# Editing a helical minibinder against a DUF1801 domain

A tryptophan on a strand of the target is the most distinctive residue of this binding site, which also includes an alanine, a serine and a phenylalanine in loops, along with several lysines and arginines. The target is a DUF1801 domain-containing protein from Acholeplasmataceae, and its sequence here may cover just one domain.

Target: MNEEIEVKLSKYNNGVKDLFLKIRKIIYETNLQIDERIWASIPSFYYGNKFIRIIPFKDYVNIEAKLISEYTKELIGYKITPKGMLRLEINQDVPGDLLGIIFKQSLTE

The starting design is an 80-residue minibinder that meets the target with its second and third helices.

Starting design: ENTEGLEEGTPEERERKHRAFFERLFRRLLRRAEANGDREGIVQLRTIRHWAEDNPAEDYVALLKEHREELEARWARAAQ

The two are predicted to dock like this:
Amino acid sequence: MNEEIEVKLSKYNNGVKDLFLKIRKIIYETNLQIDERIWASIPSFYYGNKFIRIIPFKDYVNIEAKLISEYTKELIGYKITPKGMLRLEINQDVPGDLLGIIFKQSLTE
Amino acid sequence: ENTEGLEEGTPEERERKHRAFFERLFRRLLRRAEANGDREGIVQLRTIRHWAEDNPAEDYVALLKEHREELEARWARAAQ
Repeated sequence: MNEEIEVKLSKYNNGVKDLFLKIRKIIYETNLQIDERIWASIPSFYYGNKFIRIIPFKDYVNIEAKLISEYTKELIGYKITPKGMLRLEINQDVPGDLLGIIFKQSLTE
Repeated sequence: ENTEGLEEGTPEERERKHRAFFERLFRRLLRRAEANGDREGIVQLRTIRHWAEDNPAEDYVALLKEHREELEARWARAAQ
């Protein structure tokens, strides 16, 4: 994992860190060659000029991926912000199979 | 910038105070990025502001303060 991301995550409680790592694992399960870095102080995962961002907060994360807003029906029960970010809380189930599809499409379209 | 009183008041008053603080800090940093010719910094600042519009301002005040440190370090190195 990128060293700057490790340093940033070290400031967060274990629940947020575990949630971040679950989401990160799903990104890498796309099998794309991901360039992982900090941008605007935010963990960011690039495939060419396409990206996914995971914005950690004290007790939740917001996920930015281009096609999240196309899956609002499949994401019933999850919060999608007006700007189209998926919000996941510490103790919420991560929709891993669906996110894998969304992430692959968001990074390749 | 003045951070006194940000944690006082009703939830609505605290949100208003945090949003006002965020906007003042954002504007100040944007002017500095422009003065330093920092085009990437301008893009980053505008992106953070865009994210913050839909979230509690308090959550993004911390992020903006963190990014301020990175920007200031970058500008100080360029001035040397």

All structures are computer models of target and binder together, and all binding outcomes are predictions drawn from them, not measurements. Each variant edits one binder residue of the current lead, the best design so far, and is compared with that lead.

## Q44->V

Q44, in the binder's second helix, lies against the target's W39 and A40. Summary for Q44->V: a large predicted setback.

Valine touches the same two residues, but the binder's E40 loses its hydrogen bond to target W39 and its V43 loses contact with that ring, while its W51 gains contact. A side chain that branches close to the backbone may fit here less well than flexible glutamine. Q44 stays.

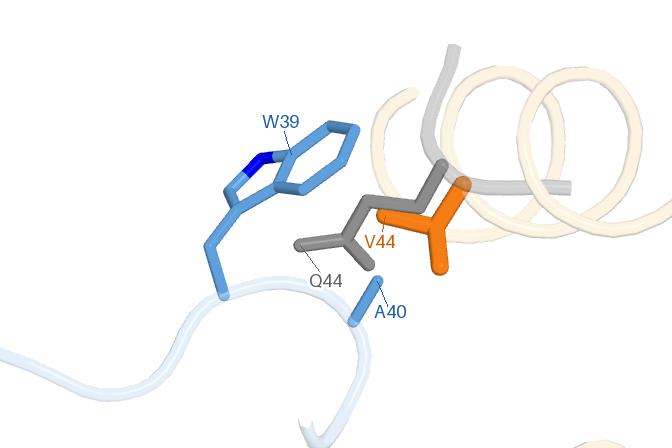
Binder edit Q44->V beside target W39 and A40, with the old side chain gray, the new one orange and target residues blue. Each close-up shows one of several predicted models, with close polar atoms joined by dashes; only those that persist from model to model count as bonds in the text.

## H67->L

H67, in the binder's third helix, touches target A40 and S41 and hydrogen bonds to the serine. With H67->L in place, the target is predicted to be engaged about as well as by the current lead.

Leucine keeps only the A40 contact, and binder E66 also loses touch with S41. The histidine's hydrogen bond seems dispensable, or else nonpolar contact makes up for it. The edit is not kept.

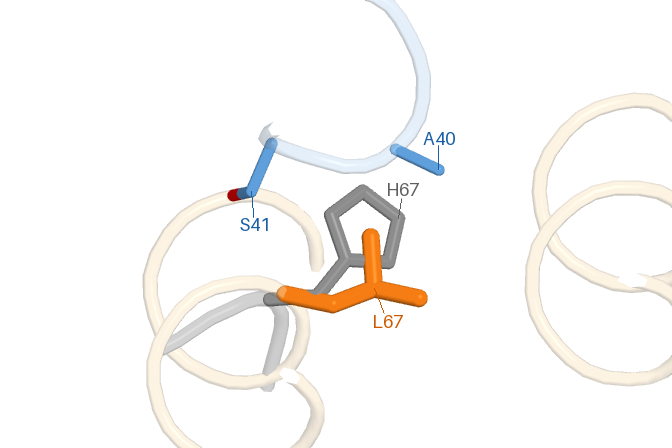
Binder edit H67->L with target A40 and S41.

## E66->S

The binder's third-helix E66 forms a salt bridge with target K8 and rests against S41. With E66->S in place, the binder matches the current lead in predicted binding.

Serine hardly reaches either residue. The salt bridge apparently adds little, as is common when water competes for both charges. The lead keeps E66.

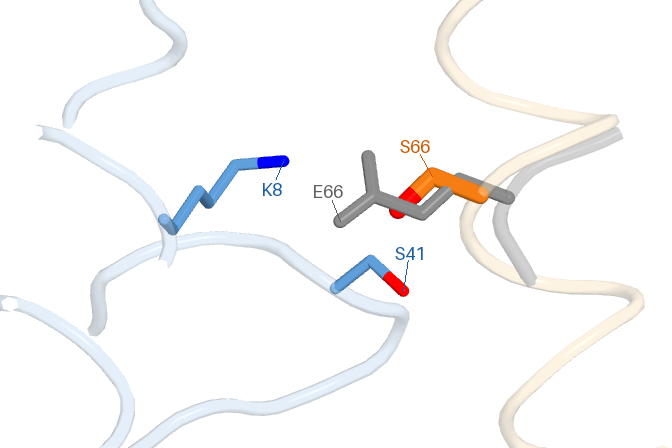
Binder edit E66->S with target K8 and S41.

## E53->Q

E53, in the binder's second helix, lies along target K83 and forms a salt bridge with it. Summary for E53->Q: a neutral change in the prediction.

Glutamine, similar in size but uncharged, hydrogen bonds to K83 instead. A negative charge does not appear necessary here, and the lead is unchanged.

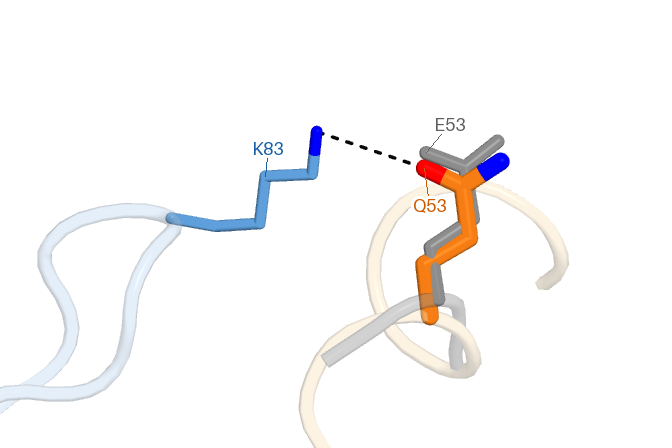
Binder edit E53->Q with target K83.

## E40->Y

The binder's E40, in the second helix, hydrogen bonds to target W39. With E40->Y in place, the modeled target is engaged far worse than by the current lead.

Tyrosine also hydrogen bonds to W39, and binder W51 gains contact with that residue, so the contacts do not explain the loss. The bulky ring may be hard to accommodate. E40 remains.

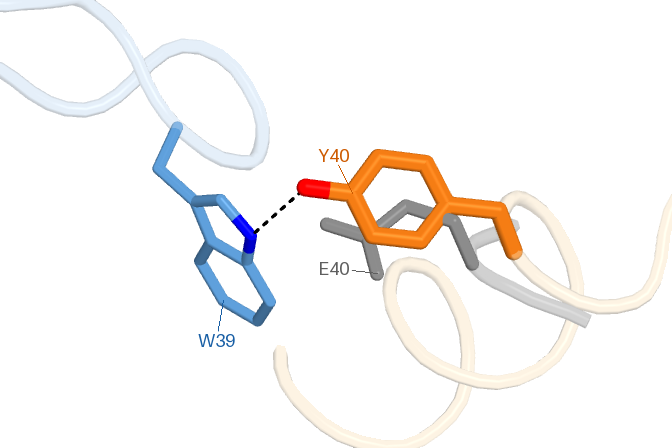
Binder edit E40->Y with target W39.

## T47->Q

Further along the same binder helix, T47 rests against target W39. With T47->Q in place, the binder is expected to perform about like the current lead.

Glutamine preserves the contact, and binder W51 now touches W39 too. Either polar side chain seems able to cover this part of the ring. The edit is not adopted.

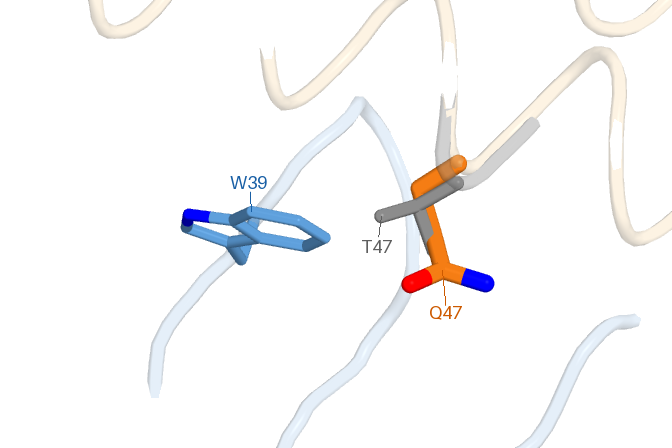
Binder edit T47->Q with target W39.

## H67->F

This variant returns to the binder's H67, which touches target A40 and hydrogen bonds to S41. Summary for H67->F: a predicted improvement.

Like leucine, phenylalanine contacts A40 and gives up the hydrogen bond, so the contacts alone do not separate the two. A flat, nonpolar ring may cover this loop better than either branched leucine or polar histidine. The variant becomes the current lead, and F67 is carried forward.

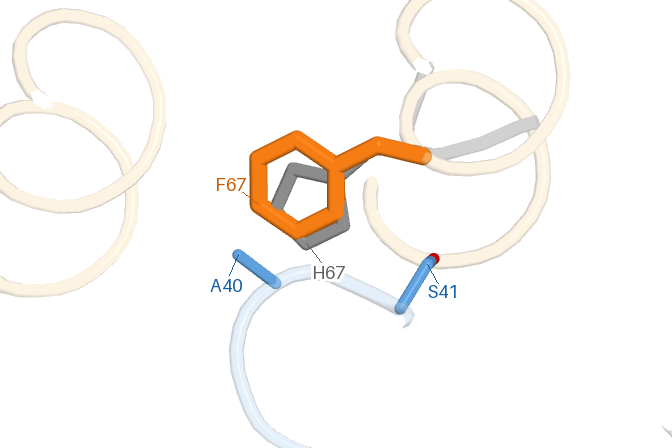
Binder edit H67->F with target A40 and S41.

## E66->S alongside F67

In the new lead, binder E66 still forms its salt bridge with target K8 and touches S41. With E66->S in place, the target is engaged about as well as by the current lead, according to the prediction.

This time serine hydrogen bonds to S41, while binder E70 loses a hydrogen bond to that residue. One polar partner may simply replace another, and the K8 salt bridge again looks optional. E66 is retained.

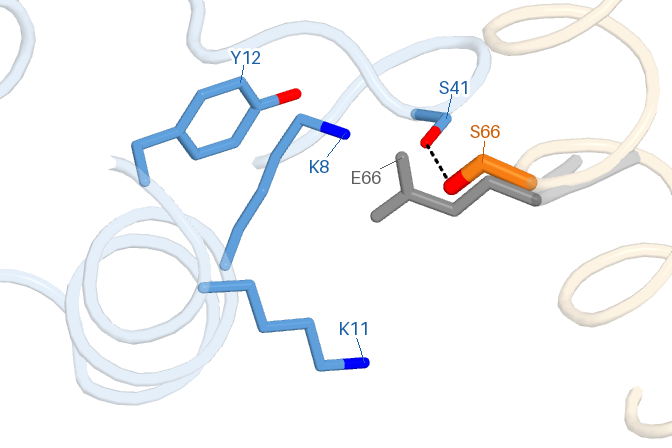
Binder edit E66->S with target K8, K11, Y12 and S41.

## D59->F

D59, in the binder's third helix, touches the target's F57 and Y60 and hydrogen bonds to that tyrosine. With D59->F in place, the binder is predicted to underperform the current lead by a wide margin.

Phenylalanine touches F57 but loses both interactions with target Y60. Binder D54 gains a hydrogen bond to the backbone of target K83, which evidently does not compensate. Aromatic neighbors do not always call for another ring: a small hydrogen-bond acceptor probably suits the tyrosine hydroxyl better. D59 stays.

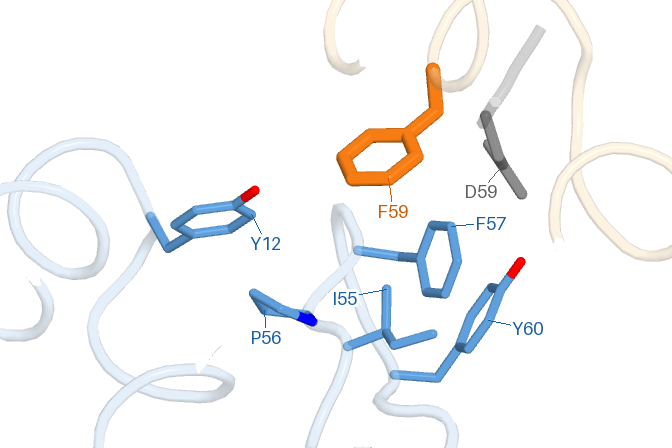
Binder edit D59->F with target Y12, I55, P56, F57 and Y60.

## E40->V

Here the edit again replaces binder E40, the hydrogen-bond partner of target W39. Summary for E40->V: no clear change in predicted binding.

Valine makes no lasting contact with the target. Tyrosine keeps a hydrogen bond and fares much worse, whereas valine drops it at no evident cost, which suggests that avoiding bulk matters more than the bond. The lead keeps E40.

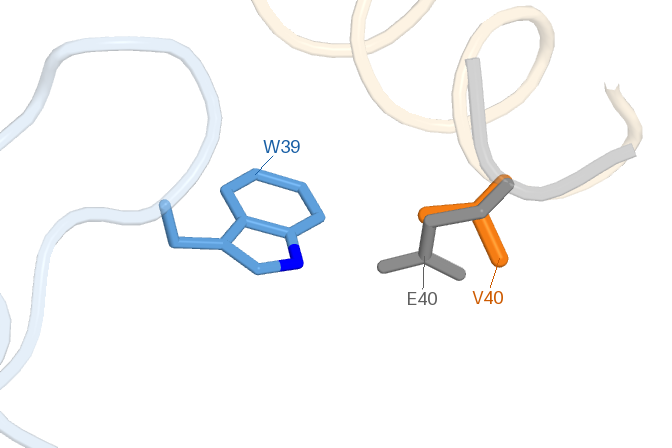
Binder edit E40->V with target W39.

## L63->D

L63, in the binder's third helix, sits against target S41 and I42. With L63->D in place, the target is expected to be engaged much worse than by the current lead.

Aspartate trades those contacts for a salt bridge with target K8. Binder E70 loses its hydrogen bonds to S41, although the F67 backbone gains one, and binder W51 exchanges contact with target E64 for W39. The likely cost is putting a charge where leucine covered the hydrophobic I42, which a new salt bridge does not repay. L63 remains.

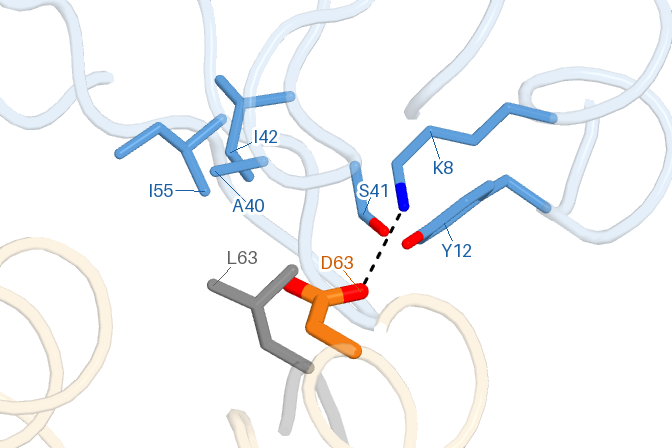
Binder edit L63->D with target K8, Y12, A40, S41, I42 and I55.

## D54->E

At the end of the binder's second helix, D54 touches target P82 and K83 and forms a salt bridge with the lysine. With D54->E in place, the binder comes out level with the current lead in the prediction.

The longer glutamate touches both residues but lacks the salt bridge, suggesting that this charge pair contributes little. The edit is not kept.

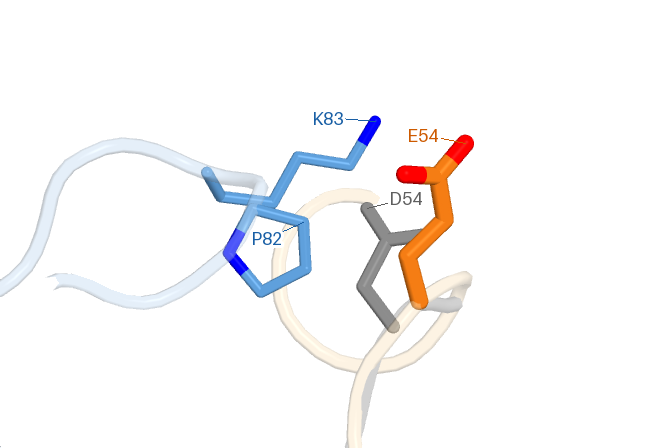
Binder edit D54->E with target P82 and K83.

## Q44->I

The binder's Q44 still lies against target W39 and A40. Summary for Q44->I: a major setback in computed binding.

Isoleucine keeps both contacts, but three binder residues lose theirs: E40 its hydrogen bond to W39, I48 its contact with target A40, and W51 its contact with target E64. Isoleucine and valine are both nonpolar and branched at the beta carbon, and both seem to unsettle their neighbors. These variants cannot tell whether shape or lost polarity is responsible. Q44 is retained.

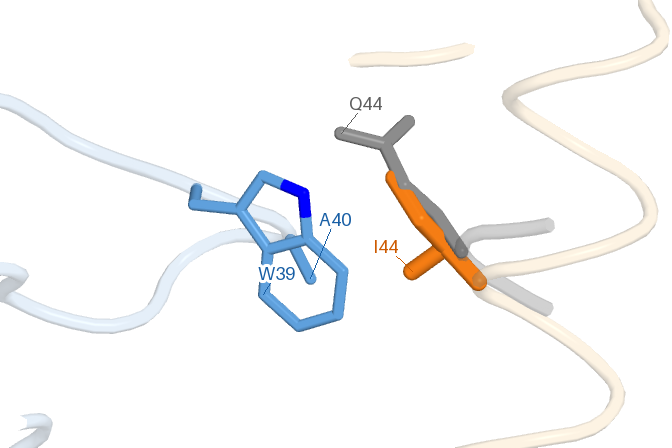
Binder edit Q44->I with target W39 and A40.

## I48->A

I48, in the binder's second helix, touches target A40. With I48->A in place, the target is predicted to be held about as well as by the current lead.

Alanine has no persistent target contact. Binder W51 trades target E64 for W39, and binder D54 exchanges its P82 contact and K83 salt bridge for contact and a hydrogen bond with target T81. The interface appears able to adjust without the isoleucine. The lead is unchanged.

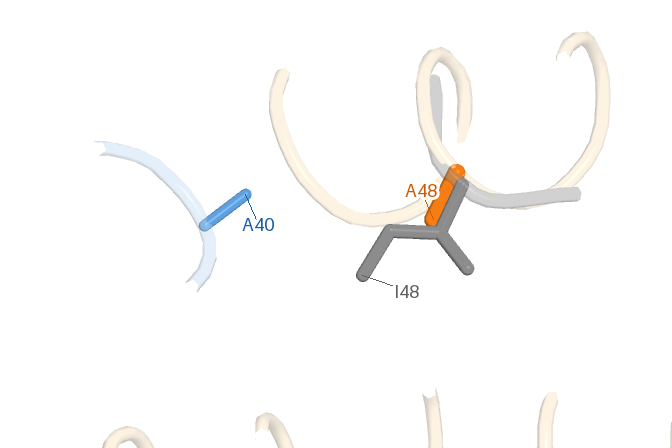
Binder edit I48->A with target A40.

## N55->E

The binder's N55, in the loop between its second and third helices, hydrogen bonds to target N62 and R87. With N55->E in place, the binder outperforms the current lead in predicted binding.

Glutamate forms a salt bridge with R87 and lies against target T81. Binder E66 gains a hydrogen bond to target Y12, while binder I48 and W51 lose contact with target A40 and R53, respectively. The gain plausibly comes from offering the arginine a carboxylate, which complements its flat, positively charged tip. This variant becomes the current lead, carrying E55 and F67.

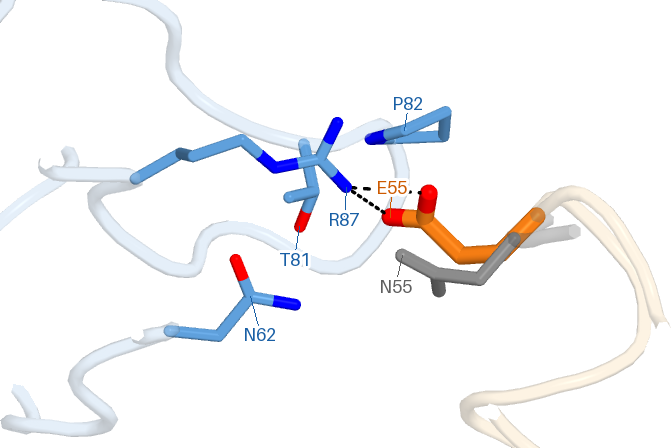
Binder edit N55->E with target N62, T81, P82 and R87.

## E53->W

Binder E53 still lies along target K83 and pairs with its charge. Summary for E53->W: a predicted neutral change.

Tryptophan only grazes K83, while the backbone of binder H50 gains a hydrogen bond to the lysine. Since glutamine is also tolerated, this position seems to demand little in charge or size. E53 stays.

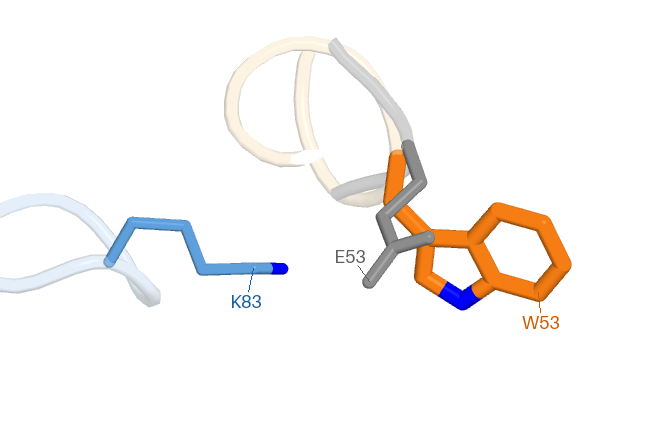
Binder edit E53->W with target K83.

## D54->Q

In this lead, binder D54 touches target P82 and forms a salt bridge with K83. With D54->Q in place, the modeled target is engaged about as well as by the current lead.

Glutamine keeps only the P82 contact. Binder E53 no longer lies along K83, and binder W51 regains contact with target R53. As with glutamate, losing this salt bridge has no evident cost. The edit is not adopted.

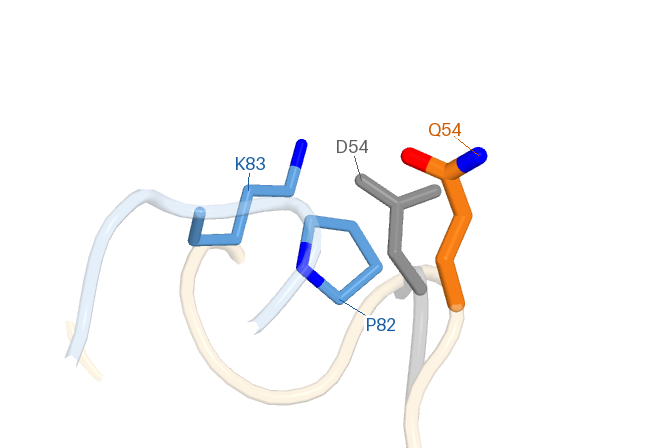
Binder edit D54->Q with target P82 and K83.

## The resulting design

The best design overall combines H67->F and N55->E. It is predicted to bind far better than the starting design, and its interface is modeled with confidence.

Final design: ENTEGLEEGTPEERERKHRAFFERLFRRLLRRAEANGDREGIVQLRTIRHWAEDEPAEDYVALLKEFREELEARWARAAQ

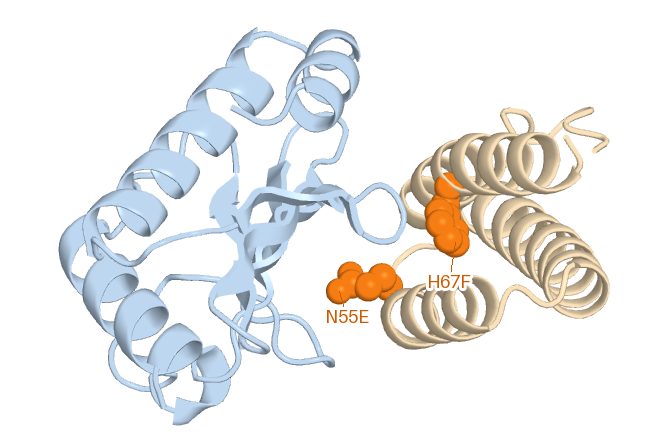
The whole final complex, with the target pale blue, the binder pale orange and the side chains that differ from the start as orange spheres.

## What this target wants from a binder

The predictions favor nonpolar cover for the target's A40, S41 and I42, supplied by leucine at binder position 63 and phenylalanine at 67. Binder W51 lies against target I42, I55, E64 and M85 and looks central, although no variant tests it.

They also favor three particular polar residues on the binder: glutamine at 44 against target W39 and A40, aspartate at 59 for target Y60, and glutamate at 55 for target R87. Salt bridges are not all alike, since those from binder positions 53 and 54 to K83, and from 66 to K8, can each be lost with little predicted effect. Binder positions 47 and 48 also tolerate the edits tried.

The choices to avoid, by these predictions, are valine or isoleucine at binder position 44, a bulky ring at 40 or 59, and a negative charge in place of the leucine at 63.